# Designing a minibinder for a PKD domain-containing protein

The target is a PKD domain-containing protein from Microbacteriaceae.

Target sequence, possibly a single domain: MTSPVTLRDLVGFRPTSGIDYMQPNGWMVVGLDTNFYAVTSVQEQQGQLLAHEASVRFTALRFHWSYGDGATRSTTAGGSPWAAQDAAEFDATSTSHIYRSPGTYSIDLTIDFSAEYRYAGGDWTAIAGSIPVQANRLVATAGDAKTVLVGSDCAVNPAGPGC

Starting binder sequence: MIIILSVELLDDSHVILKAPNGEEFKIKISSLMKTAGITNKEIQDAIKKALKDNSKGRKVIIYIRTKDEQ

Folding the sequences together gives this model.
Amino acid sequence: MTSPVTLRDLVGFRPTSGIDYMQPNGWMVVGLDTNFYAVTSVQEQQGQLLAHEASVRFTALRFHWSYGDGATRSTTAGGSPWAAQDAAEFDATSTSHIYRSPGTYSIDLTIDFSAEYRYAGGDWTAIAGSIPVQANRLVATAGDAKTVLVGSDCAVNPAGPGC
Amino acid sequence: MIIILSVELLDDSHVILKAPNGEEFKIKISSLMKTAGITNKEIQDAIKKALKDNSKGRKVIIYIRTKDEQ
């Protein structure tokens, strides 16, 4: 007879998506890691839940990355900039990706949010399931790295690379 | 599309890459050579020497994506 609160009961409560980022910003090197990460926060909203005043709290639970080359990854943390995790730049991270071909790629992220509710004076109660929310799309270009010596090479060989 | 990066020597094992959008990244010289397919030690040493000499007022190594698609 007593039914638990469901996600469909959350009328007027919606999680705000996170914001994803990439390092380097807008460009990638074939064969090197690009660090993708998301910034989220715990969100608390006030409103009416089944005709009672309530608070609803959303927390990012899982992160589903689509890197645009057919690869995907799911993580329980959104990652962070290389410096924030004491990683060397271009190191692999839990959310990074290596592209194997030059091209322009679209990177998508879907974040699954868990929800909790409480009525005034009560404790937080988990709601079964999750709410998928799309984050911002990233568009970036991967290219092959080439080494080009410039300077006296152009003075000596004006037709040389980089000239 | 070609993206040209400025390269500055940081120390004996690292360089700073500067992107046109103003970003800067530190990378190991060995990682950079590996990505560019440069495995010959004599060539690596010549590039390291050029980076050290270039700090005396000459231009640094520029990465140019070879773009011959289509």

All structures and binding outcomes here come from computational prediction, not measurement.

1. Should Y to F at position 63, in the binder's fifth strand, be considered a downgrade from the parent sequence, meaning the best design so far? Yes, a predicted downgrade. The mutation keeps the aromatic ring and removes its hydroxyl, but neither version is placed reliably on the target, so no contact explains the loss.

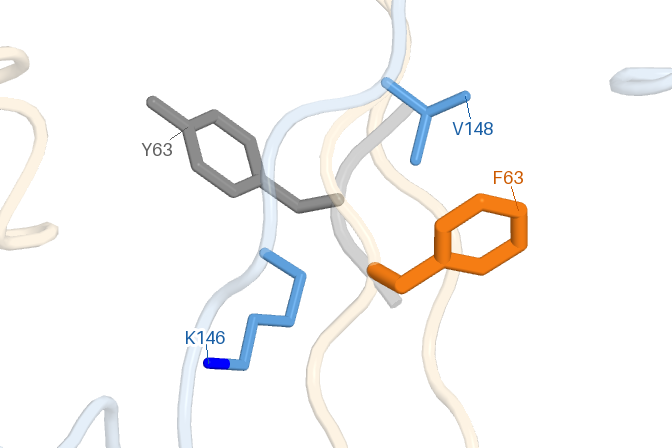
Y to F at position 63 near target K146 and V148, with the old binder overlaid on the new pose, the old side chain gray, the new one orange and target residues blue. The close-ups each come from a single predicted structure, whose polar contacts are dashed; a bond that most other predictions lack is treated as absent in the text.

2. A quick check on L to E at position 5, in a binder loop: gain, loss, or wash? A predicted loss. A hydrophobic side chain becomes charged, though with both binding modes uncertain, the cause stays open.

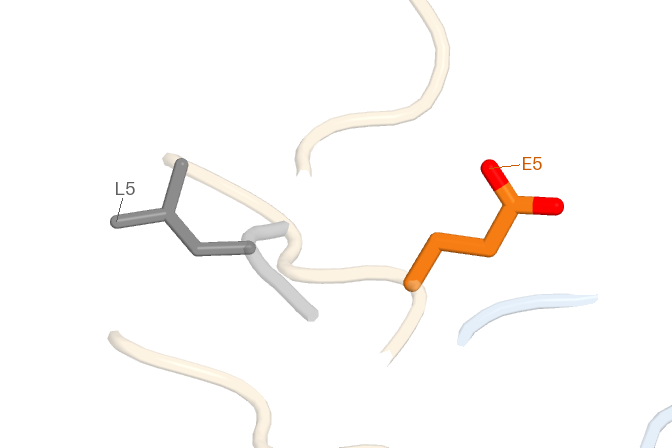
L to E at position 5, with the old binder overlaid on the new pose and no target residue close enough to draw.

3. Might F to H at position 25, in the binder's fourth strand, be expected to weaken binding? No; predicted binding is similar. Histidine offers a smaller, more polar ring, but neither version docks convincingly, and the parent sequence keeps F25.

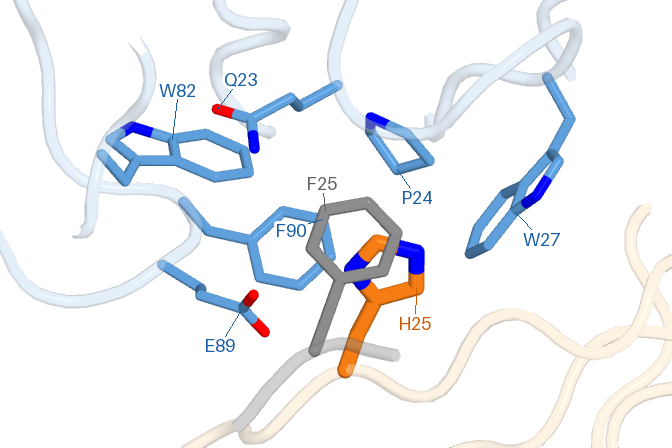
F to H at position 25, with target Q23, P24, W27, W82, E89 and F90.

4. How would you characterise the outcome of I to K at position 61, in the binder's fifth strand? Impaired binding is predicted. Lysine generally favors strands less than branched isoleucine does, which may matter, but there is no dependable interface to inspect.

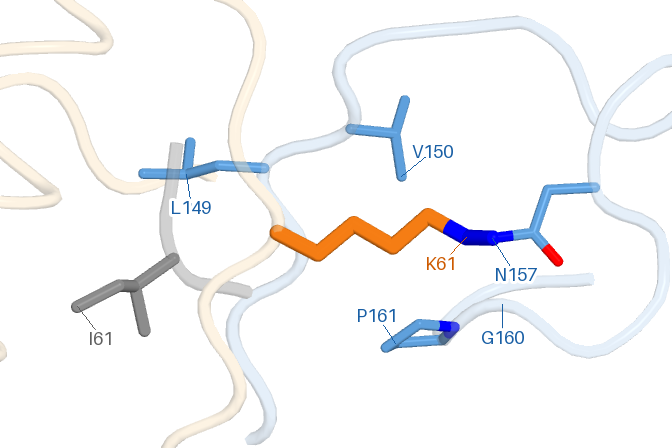
I to K at position 61 near target L149, V150, N157, G160 and P161, with the old binder overlaid on the new pose.

5. Is A to W at position 50, in the binder's second helix, a step down from the parent sequence? Yes, a computed step down. Such a large ring could crowd the binder's own fold, although that is conjecture while neither version has a settled position on the target.

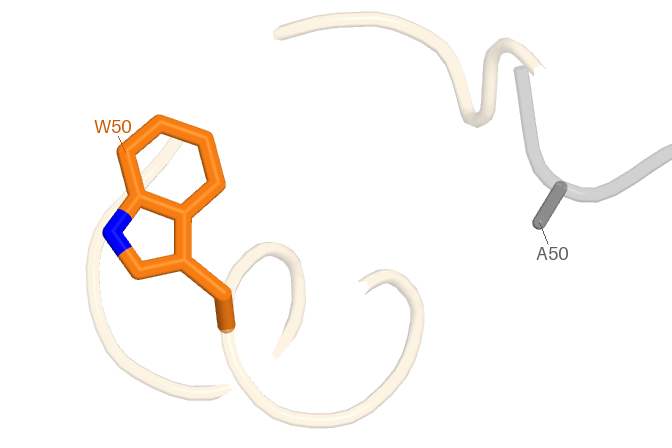
A to W at position 50, with the old binder overlaid on the new pose and no target residue within drawing range.

6. Take K to M at position 59 with I to F at position 64: gain, loss, or wash? A modelled loss. The binder's fifth strand gives up a charge and acquires a ring. Docking remains uncertain, and neither mutation can be blamed individually.

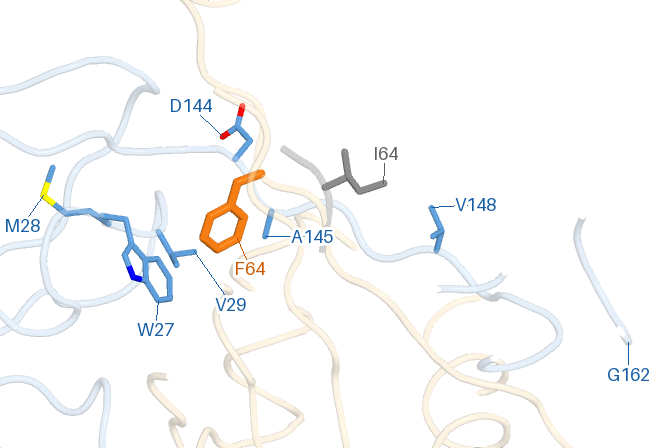
I to F at position 64, with target residues including W27, V29, D144 and A145.

7. Might a candidate with L to E at position 5 and A to L at position 19 bind more poorly? Yes, poorer binding is expected. The loop mutation is already unfavorable alone, and a larger hydrophobic group in the binder's third strand does not rescue it. No trustworthy contacts emerge to explain why.

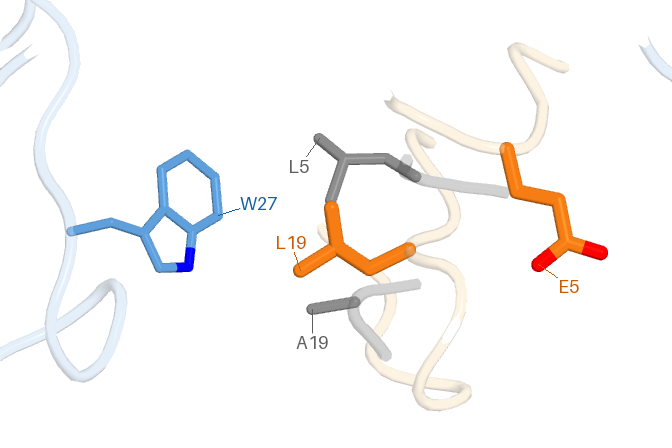
L to E at position 5 and A to L at position 19, with target W27.

8. What is the binding outcome of A to R at position 36, in the binder's first helix? Binding is predicted to suffer. A methyl group gives way to a long, positively charged side chain, but placement is unresolved before and after, leaving the reason unclear.

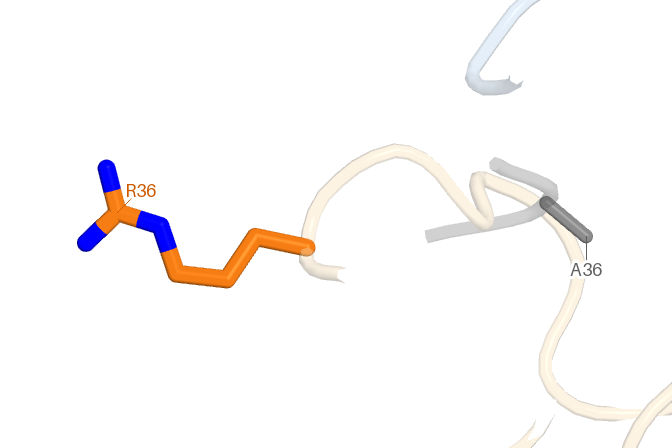
A to R at position 36, with the old binder overlaid on the new pose and no target residue near enough to show.

9. Does Y to D at position 63 count as a downgrade from the parent sequence? Yes, the prediction is a downgrade, again without a reliable binding mode. Both phenylalanine and aspartate fall short in this binder strand, suggesting that neither a ring nor polarity alone replaces tyrosine.

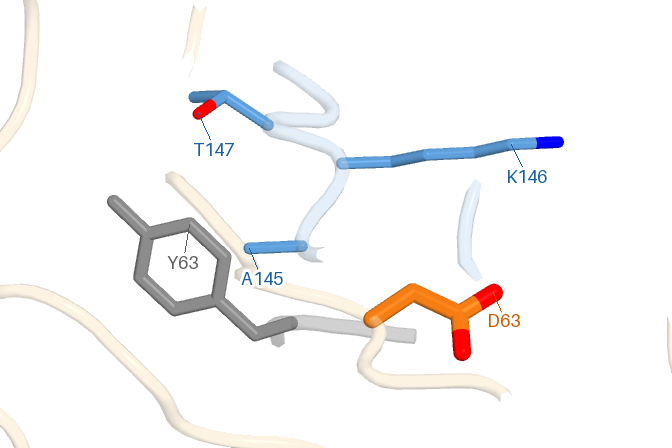
Y to D at position 63, with target A145, K146 and T147.

10. Gain, loss, or wash for L to F at position 17 with R to V at position 65? A predicted loss. The binder's third strand gains bulk and its fifth loses a positive charge. Their effects cannot be separated or traced to credible contacts, and the starting design remains the parent sequence.

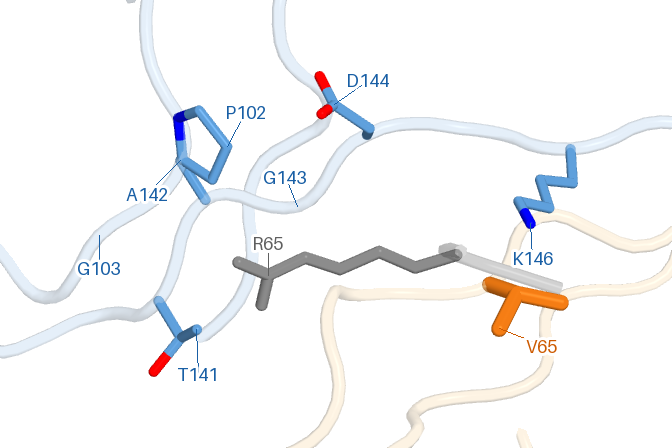
R to V at position 65, with target residues including P102, T141, D144 and K146.

11. Would A to S at position 36 be expected to weaken binding? No; this candidate is predicted to bind far better. With alanine the binder has no well-defined placement, whereas S36 hydrogen bonds from the first helix to both the backbone and side chain of target T147. A small hydroxyl group plausibly anchors the helix where the long arginine tried earlier cannot. This candidate becomes the parent sequence.

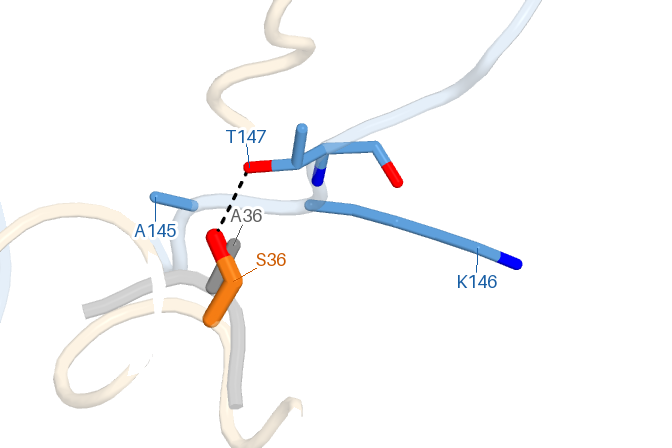
A to S at position 36, with target A145, K146 and T147.

12. Should L to F at position 5 be regarded as a downgrade? Yes, a large predicted downgrade. Binder L5 rests against target W27, but with phenylalanine the whole complex becomes uncertain. Since glutamate also fares poorly in the starting design, this loop position seems to need leucine's shape as well as its hydrophobicity.

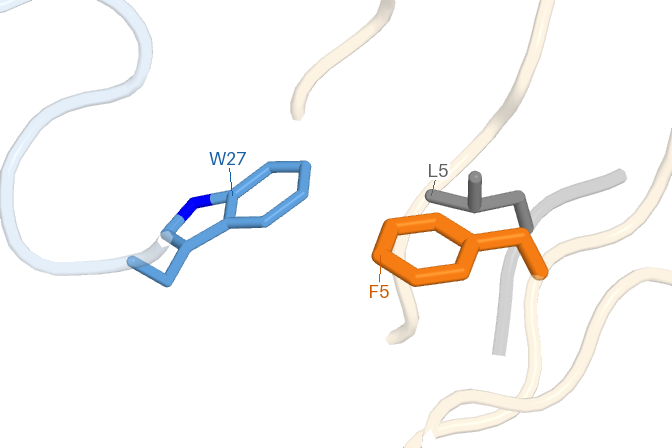
L to F at position 5, with target W27.

13. A quick check on I to V at position 64: gain, loss, or wash? A large computed loss. From the fifth strand, binder I64 nestles against target W27, G143 and A145. Valine is only one carbon smaller, yet the binder no longer docks reliably. A close nonpolar fit probably matters here, consistent with the earlier phenylalanine candidate, although that one carries a second mutation.

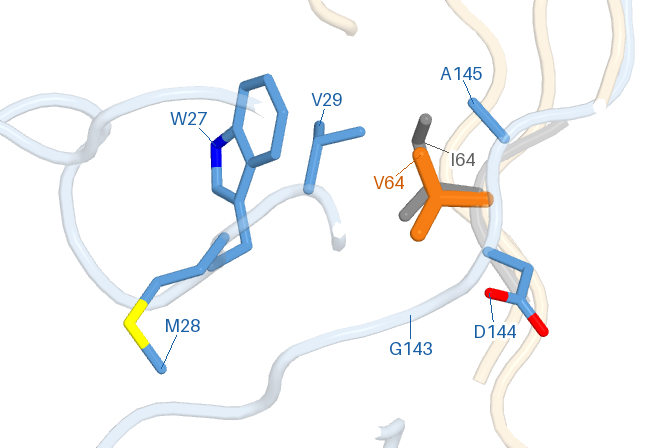
I to V at position 64, with target W27, M28, V29, G143, D144 and A145.

14. How would you describe the outcome of R to E at position 65? Improved binding is predicted. Either residue pairs its backbone with that of target D144. Elsewhere, binder T35 gains a hydrogen bond to the backbone of target V30, while binder S36 loses its bond to the backbone of target T147. A negative charge may suit nearby target K146, but no salt bridge appears, so the local contacts do not explain the gain. E65 enters the parent sequence.

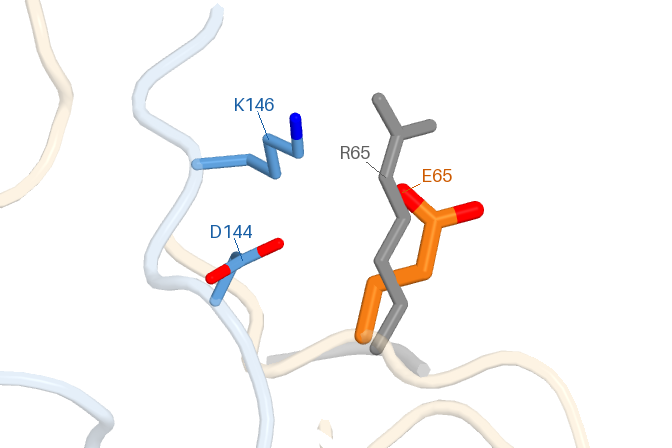
R to E at position 65, with target D144 and K146.

15. Is L to R at position 32 with E to D at position 65 a step down from the parent sequence? Yes, a steep one in the prediction. Beforehand, binder L32 in the first helix only grazes target T147, and binder E65 shares a backbone hydrogen bond with target D144. Afterwards no dependable complex remains. Arginine might disturb the helix's hydrophobic packing, but this candidate alone cannot separate the mutations.

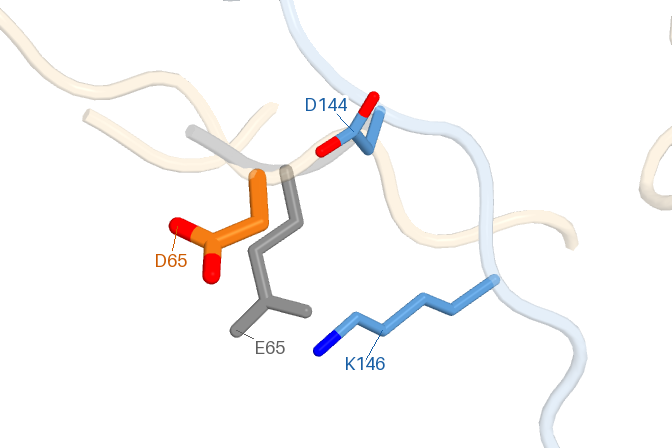
E to D at position 65, with target D144 and K146.

16. Consider K to R at position 26 with E to D at position 65: gain, loss, or wash? A predicted gain. Both mutations preserve charge and contacts: binder R26, in the fourth strand, keeps a backbone hydrogen bond to target E89, and D65 still pairs with target D144. Binder N21 gains a hydrogen bond to the backbone of target N25, while binder Y63 loses contact with target V148. Neither mutation earns sole credit, and both join the parent sequence. Aspartate is evidently tolerable here, which casts suspicion on R32 in the previous candidate.

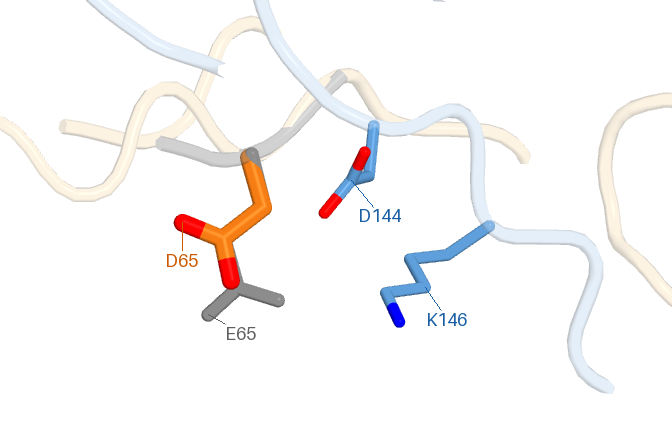
E to D at position 65, shown beside target D144 and K146.

17. Might S to N at position 31, in the binder's first helix, make binding poorer? Yes, poorer binding is expected. Serine has no persistent target partner, whereas the longer asparagine touches target L32 and hydrogen bonds to target D91 and the F90 backbone. Binder R26 also adds contacts with target A87, A88 and E89. However, binder L5 and A19 lose contact with target W27, and binder N21 loses its bond to target N25. The new interactions may draw the binder away from more valuable ones, and the parent sequence keeps S31.

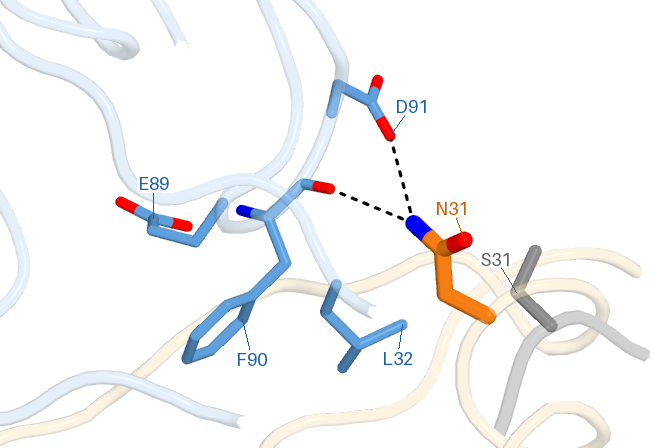
S to N at position 31, with target L32, E89, F90 and D91.

18. What is the binding outcome of K to F at position 67, in the loop after the binder's fifth strand? Greatly impaired binding is predicted. Lysine forms a salt bridge with target D144, while phenylalanine lies against target P102 and D144 without balancing the charge. Binder I62 and Y63 gain contacts with target T147 and V148, respectively, but binder N21 and T35 lose their hydrogen bonds to the target backbone, and binder R58 parts from target G151. The charge pair likely helps align the wider interface. K67 stays.

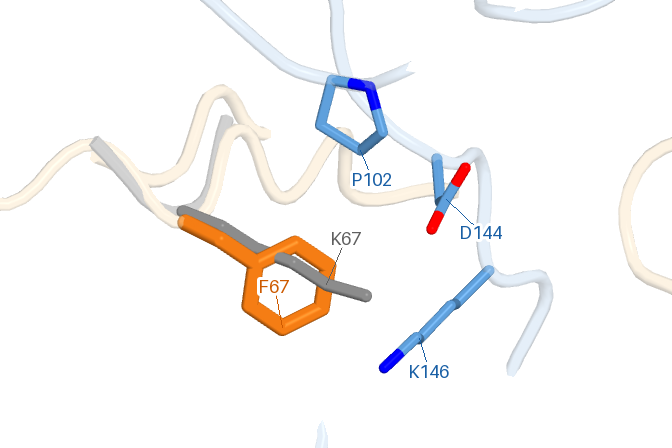
K to F at position 67, with target P102, D144 and K146.

The best design overall is candidate 16, which differs from the start by K to R at position 26, A to S at position 36 and R to D at position 65. It has a confidently modelled interface and is predicted to bind far better than the starting design.

Final binder sequence: MIIILSVELLDDSHVILKAPNGEEFRIKISSLMKTSGITNKEIQDAIKKALKDNSKGRKVIIYIDTKDEQ

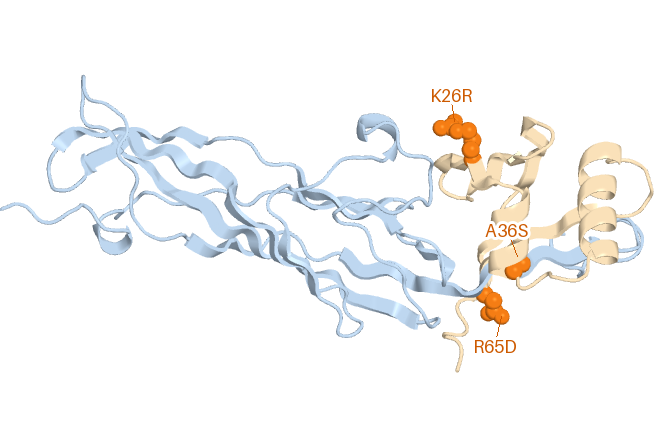
The whole final complex, with the target pale blue, the binder pale orange and side chains that differ from the start as orange spheres.

Against this target, the predictions favor a binder that pairs strand to strand, with K59, I61, Y63 and D65 making backbone hydrogen bonds to target V150, V148, K146 and D144, respectively. Beside that pairing, they favor a small hydroxyl side chain at binder position 36 for target T147 and a positive charge at 67 for target D144. An acidic residue is preferred to arginine at binder position 65, although its contact runs through the backbone.

The predictions also favor a closely fitted hydrophobic group around target W27, supplied by binder L5, A19, F25 and I64. Leucine at 5 and isoleucine at 64 look especially sensitive to shape. Binder F25 also reaches target W82 and F90, and its apparent tolerance of histidine comes only from a design with uncertain docking. The changes to avoid are resizing binder residues 5 or 64, putting a long charged side chain at 36 or probably 32, trading the salt bridge at 67 for a ring, and adding polar contacts at 31 at the expense of those around target W27.